# Redesigning a nanobody against a Hyphomicrobiales phospholipase

A tryptophan on a β-strand is the most distinctive residue of this site on a phospholipase from Hyphomicrobiales. Near it are a helical stretch, where valines and an alanine mix with two acidic residues, and loops that carry a threonine, a methionine and a histidine.

The target sequence: MPDTEFVSPHAPEPLPQSPSGRQWWDLNVRSDAERWAGLNRSGPGLDAFITAELERTGLPAGKLALVGFSQGTMMALHVGLRRPQALAGIIGYSGILAGAEHLKGEIKSRPPVFLAHGTMDQVIPVDALVSSVEALAENEVPRSWHVAHGMAHGIDRTGLSLGAEFLQKRLS

The starting nanobody (VHH): QVQLQESGGGLVQPGGSLRLSCAASGDTSGLLLMGWYRQSPGKQRELVATILRSGFTDHVYSVKGRFTISRENAKNAWYLQMNSLKPEDTGVYYCHAYFKGYRNSWGQGTQVTVSS

Backbone model:
């Protein structure tokens, strides 16, 4: 991907246990309602960042893709599907499409989504992959996925390779 | 607590077809997804295709367009239709189901041999 710029936004909140660590919202929060509140509080910041990057580069939305891991996946799905112009695509590793019950009323574009998840993930159970794919399908979002047998909360080599292939197809 | 049994393997010529079946018995509540896996000689077991509880499917690139995973809801059975078989498809094919609570079960495998 030699003609691709990689940009990583800094999450706005410090981690309580690490002076240099950052998070989008409190990582000790696990309920669906608390995730939804955090997404709505933090989402505008990511949305503004994406807009600023498109303005800086002069590129259309279809030339920008999002890649997330864990909490970052939740953010990428939340914001990317609510942008009026479809991004090139969204990759979500080890996360969940949170607040799926709100998506039908709030979705504004349908960029393709690639999701990958480990079957032994003890932080976000693999149930999340299944429910996220169902919600994407219900909202007519093109989707594909990778199930990493035996993997915990992480990214396997196959999931990384498939993600790279997804990005190359979407950004070329 | 869940037992899976594959069938339908065998010897076939290149270009031929086979249909694998996976039958489940026992407690199948909480099913999340099922996958077909294969293990070629000297290699690790690899995913071939997945089917989610909702019926959505995905296939790895090397088999896309040739293999089709499917499910028969009324019989707790899954299938892998394999068309245009190649020698590199040779291996032991396993079904594997994942359930809520990290429960999972493997079948014992069925041999597929593609050779002239």

All the structures and effects described here come from computation, and none was measured in the lab. Numbering runs sequentially along each chain instead of following an antibody scheme. The nanobody ends at position 116, and every target residue mentioned is numbered 119 or higher.

In the starting model, the nanobody's CDR2 loop meets the tryptophan, Trp145, and the helix beside it, where Arg53 forms a salt bridge with the target's Glu134. CDR1 touches Asp127 and Val147, while CDR3 reaches the loop from Thr119 to Gln122 and shares His149 with the framework. Each mutant is made from the best design so far, called the reference, and compared with it.

Mutant 1. F56L, in CDR2, is expected to enhance affinity. Phe56 lies against the target's Ala137 and Trp145, whereas leucine leaves the tryptophan and settles along the helix at Val133, Glu134 and Ala137. Nearby, the nanobody's Leu52 picks up Val130, and Asp58 gains a hydrogen bond to the Trp145 backbone. The smaller, branched side chain may fit the helix better and let its neighbours seat more closely. This mutant becomes the reference.

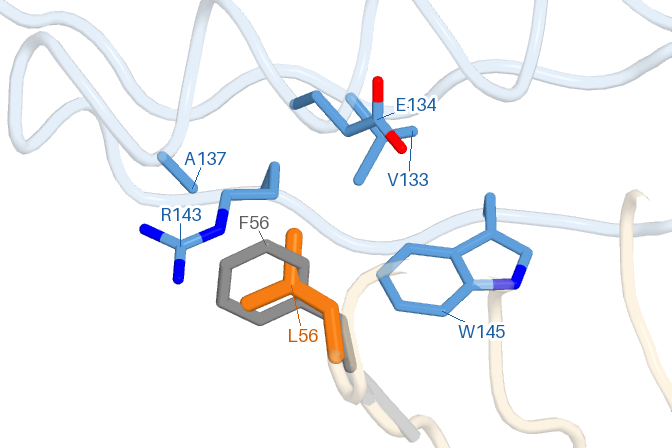
F56L beside the target's Val133, Glu134, Ala137 and Trp145, with the old side chain in gray, the new one in orange and target residues in blue. Each close-up shows one of several predicted models, with close polar atoms joined by dashes; the text goes by what most predictions agree on, which may be fewer bonds.

Mutant 2. With Y98S in CDR3, predicted binding is weaker. Tyr98 touches the target's Thr119 and His149 and makes a hydrogen bond to the histidine, while serine only grazes Thr119. The nanobody's His96 gains its own hydrogen bond to His149, but this apparently cannot make up for the lost reach. Tyr98 stays.

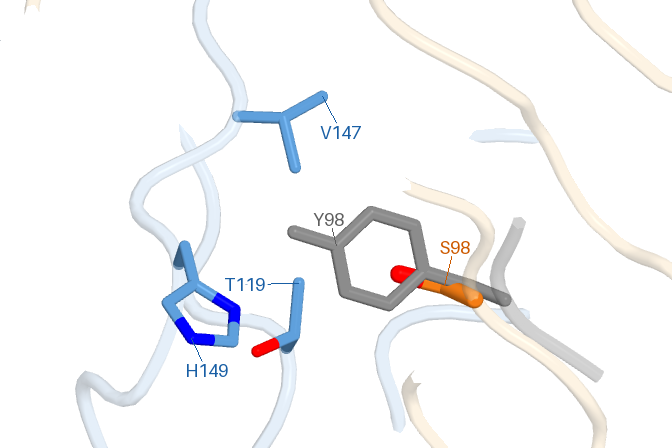
Y98S with the target's Thr119, Val147 and His149.

Mutant 3. The CDR2 change T50S is predicted to be harmful. Thr50 makes a hydrogen bond to the target's Trp145, and serine hardly meets that residue despite having a hydroxyl too. Threonine's extra methyl group may be what holds the hydroxyl in position. The reference keeps its threonine.

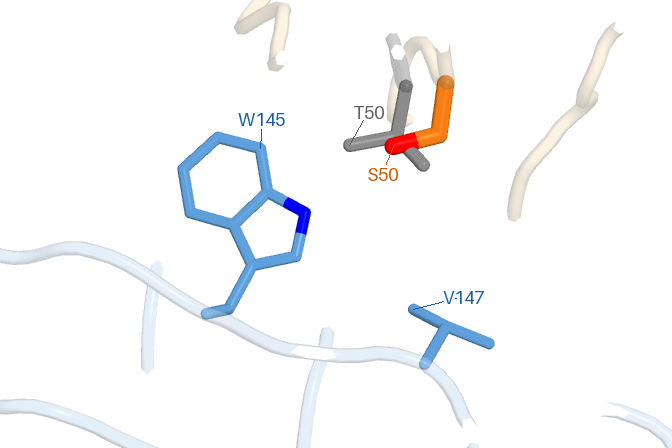
T50S next to the target's Trp145 and Val147.

Mutant 4. L32S, in CDR1, is expected to reduce affinity sharply. Leu32 rests against the target's Asp127, and serine keeps that contact and even adds a hydrogen bond. Other contacts shift, however: Leu33 trades Val147 for Val126 and Val130, Arg53 lies closer against Glu134, and Leu56 loses Val133 and Glu134. One new hydrogen bond, in competition with water, seems poor payment for the lost bulk and altered seating. The change is dropped.

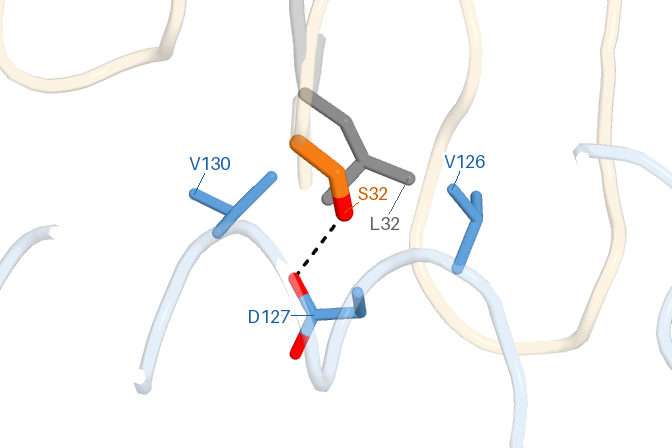
L32S with the target's Val126, Asp127 and Val130.

Mutant 5. D58F, in CDR2, makes the nanobody much less likely to bind, by the model. Asp58 lies along the target strand at Ser144 and Trp145 and forms a hydrogen bond with the Trp145 backbone. Phenylalanine still touches the tryptophan, but it loses Ser144 and has no polar group for that bond. Those losses probably outweigh the new CDR3 contacts with Thr119 and Asp121, and Asp58 remains.

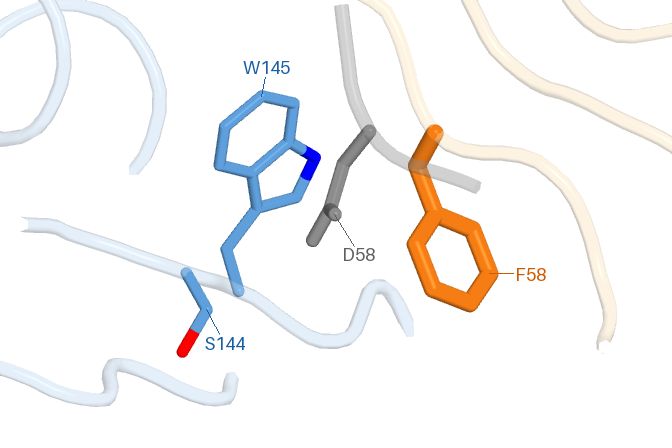
D58F against the target's Ser144 and Trp145.

Mutant 6. K100R, in CDR3, leaves predicted binding about the same. Lys100 only brushes the target's Asp127, whereas arginine forms a salt bridge with it. A charge pair near solvent often gains little, because both partners must shed water to meet, and that may be the case here. The reference keeps lysine.

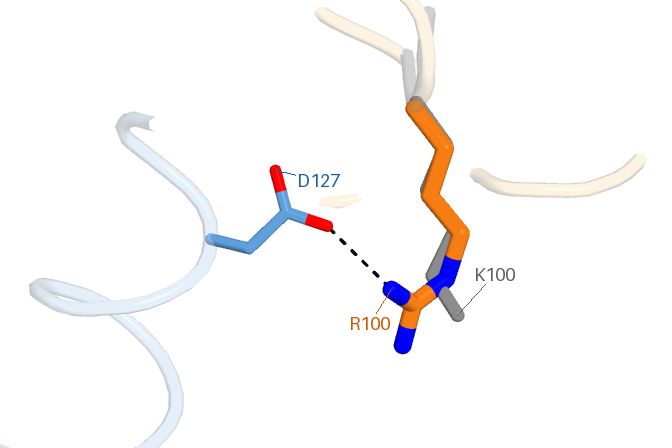
K100R and the target's Asp127.

Mutant 7. Together, L32R in CDR1 and L52M in CDR2 are expected to hurt badly. In the reference, Leu32 touches the target's Asp127, and Leu52 sits among Val130, Val133 and Trp145. The mutant cannot be placed on the target with confidence, so there are no new contacts to interpret, and neither change can be blamed alone. Both are discarded.

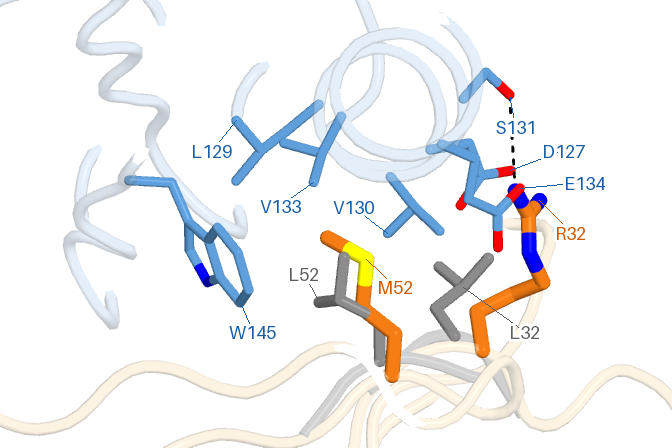
L32R and L52M with target residues including Asp127, Val130, Val133 and Trp145.

Mutant 8. Predicted binding is far weaker with L52Y alone. Again the model finds no reliable arrangement for the complex. Leucine occupies a hydrophobic spot between the target's Val130, Val133 and Trp145, and a large ring with a polar tip may not fit there, though no trustworthy structure confirms this. Leu52 is retained.

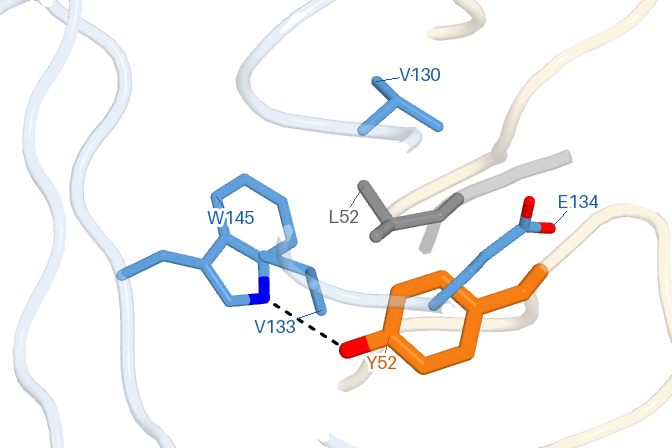
L52Y among the target's Val130, Val133, Glu134 and Trp145.

Mutant 9. Pairing L56A in CDR2 with H96N in CDR3 is predicted to be very harmful. Alanine gives up leucine's contacts with the target's Val133, Glu134 and Ala137 and merely skims Trp145. Asn96 keeps little of the contact that His96 has with His149, and Asp58 loses its backbone hydrogen bond. Two parts of the interface loosen at once, so the cost cannot be divided between the changes. Neither is kept.

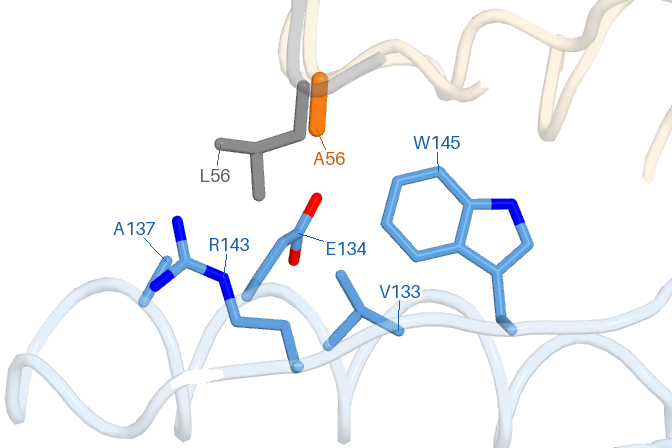
L56A with the target's Val133, Glu134, Ala137 and Trp145.

Mutant 10. Y102N, in CDR3, is expected to reduce affinity. Tyr102 lies across the target's Met120 and Gln122 and makes a hydrogen bond to the Asp121 backbone. Asparagine, presumably too short for this, manages only a faint contact with Thr119. Tyr98 also leaves His149, gaining Val126 and a hydrogen bond to the Thr119 backbone. The reference is unchanged.

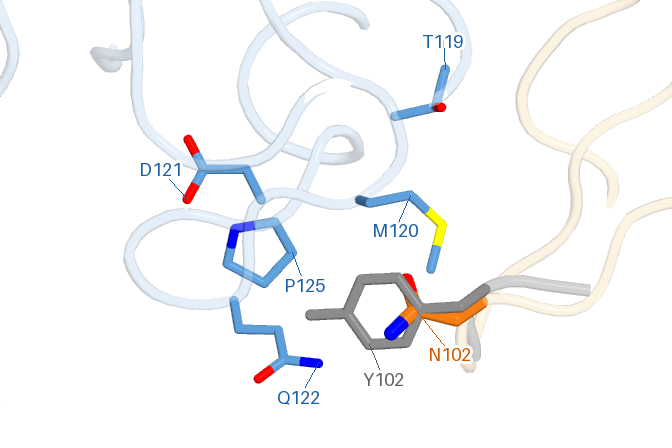
Y102N beside the target's Thr119, Met120, Asp121 and Gln122.

Mutant 11. With L33F in CDR1 and S54K in CDR2, predicted binding is stronger. Phenylalanine keeps leucine's contact with the target's Val147 and extends to Val126, covering more hydrophobic surface. Lys54 touches Glu134 just as serine does, and its positive charge may suit that acidic neighbour, although no salt bridge appears. Either change or both could be responsible, and both enter the reference alongside F56L.

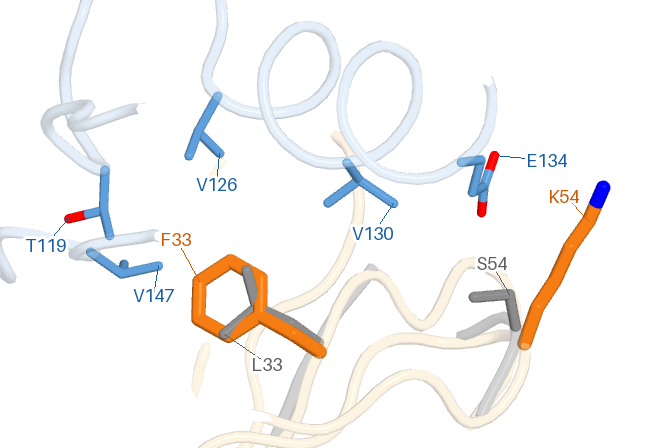
L33F and S54K with target residues including Val126, Glu134 and Val147.

Mutant 12. The neighbouring CDR2 changes T57M and D58Y are expected to hurt. Position 57 scarcely meets the target's Trp145 with either side chain. Tyr58 touches the tryptophan but loses aspartate's contact with Ser144 and its backbone hydrogen bond, much as phenylalanine does. Thr50 also loses its bond to Trp145, and in the framework Trp106 leaves His149 while Tyr37 gains a hydrogen bond to it. The looser hold on the strand is a plausible cause, and the pair is set aside.

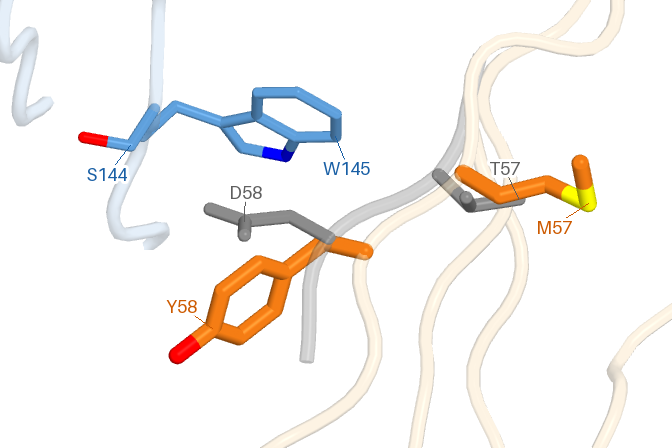
T57M and D58Y near the target's Ser144 and Trp145.

Mutant 13. N104D, in CDR3, is predicted to be harmless but brings no clear gain. Asparagine and aspartate both make only glancing contact with the target's His149, so the added charge probably has little to act on. Asn104 stays in the reference.

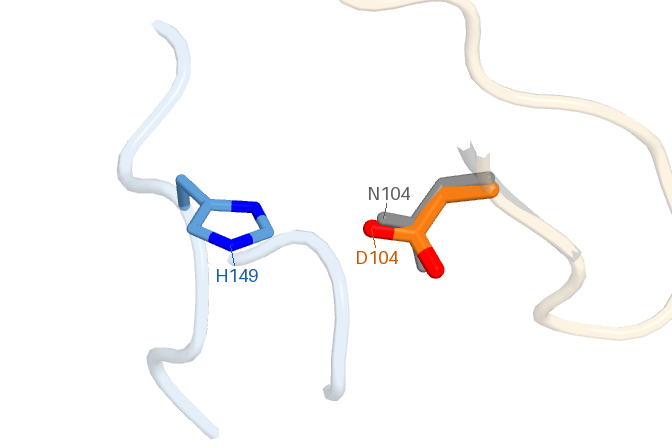
N104D and the target's His149.

Mutant 14. Combining D58P in CDR2 with Y98V in CDR3 leaves the nanobody less likely to bind, by the model. Proline stays against the target's Trp145 but loses Ser144 and the backbone hydrogen bond, and the bond from Thr50 disappears too. Tyr98, whose main contact in the current reference is Thr119, gives way to a valine that hardly reaches Thr119 or Val126. Either change could contribute, and neither goes forward.

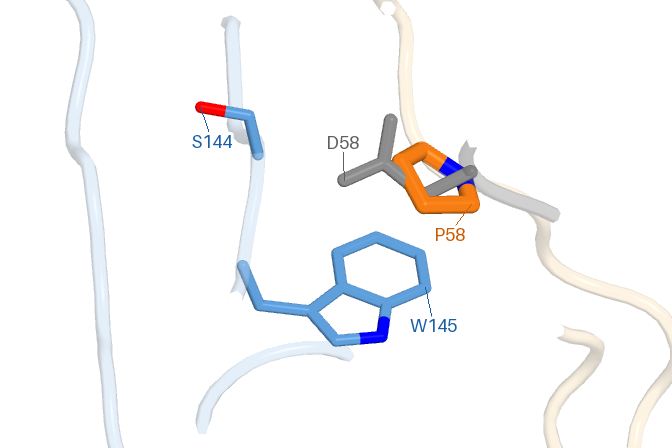
D58P beside the target's Ser144 and Trp145.

Mutant 15. T57G, in CDR2, weakens predicted binding. Neither threonine nor glycine has much contact with the target's Trp145, but the neighbours are affected: Thr50 loses its hydrogen bond to Trp145, and Leu56 comes away from Val133 and Ala137. The nanobody's Tyr61 gains contact and a hydrogen bond with His146, apparently without compensating. Glycine's flexibility may unsettle the shape of CDR2. Thr57 is kept.

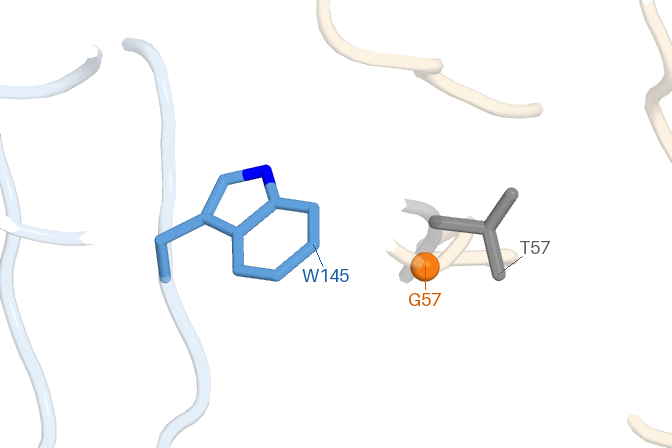
T57G near the target's Trp145.

Mutant 16. Y98Q, in CDR3, is predicted to be helpful. Glutamine rests against the target's Thr119 as tyrosine does, and the framework's Trp106 gains a hydrogen bond to His149. Glutamine is long enough to keep a contact that serine and valine nearly lose, and its slimmer shape may leave room for neighbours to settle around the histidine. The change is carried forward.

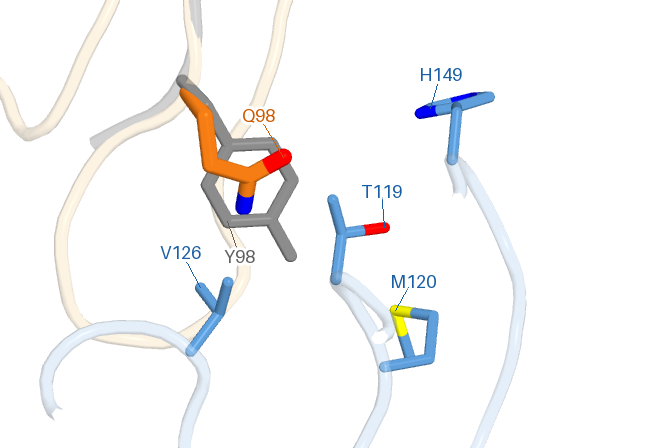
Y98Q with the target's Thr119, Met120, Val126 and His149.

The best design overall is mutant 16, which carries L33F, S54K, F56L and Y98Q. Its predicted binding is far stronger than that of the starting nanobody, and its interface is modelled with confidence.

The final sequence: QVQLQESGGGLVQPGGSLRLSCAASGDTSGLLFMGWYRQSPGKQRELVATILRKGLTDHVYSVKGRFTISRENAKNAWYLQMNSLKPEDTGVYYCHAQFKGYRNSWGQGTQVTVSS

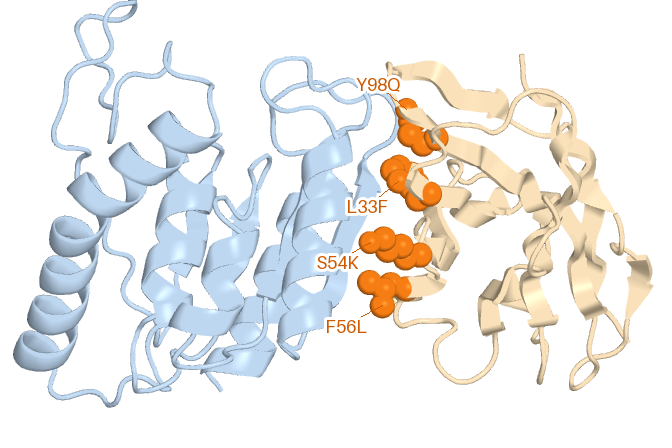
The whole final complex, with the target in pale blue, the nanobody in pale orange and the side chains that differ from the start as orange spheres.

So what does this target want from a binder? At Trp145, the predictions favor small, well-placed polar groups: Thr50 bonding to the tryptophan and Asp58 to its backbone. Every mutant that loses either bond is predicted to bind more weakly. Along the target helix, they favor medium-sized hydrophobic side chains at nanobody positions 52 and 56, with Arg53 paired to Glu134, although that arginine is never varied. Leucine is preferred to serine at position 32, and Phe33, spanning Val126 and Val147, is favored together with Lys54.

At the target's loops, the predictions favor the long aromatic reach of Tyr102 across Met120 to Gln122 and a glutamine at position 98 against Thr119, with His96 and Trp106 making hydrogen bonds to His149. They argue against aromatic rings at positions 52 and 58, short side chains at 32, 98 and 102, and glycine at 57. They also suggest judging any new hydrogen bond or salt bridge by what happens to the rest of the interface, since an extra polar contact does not by itself mean stronger predicted binding.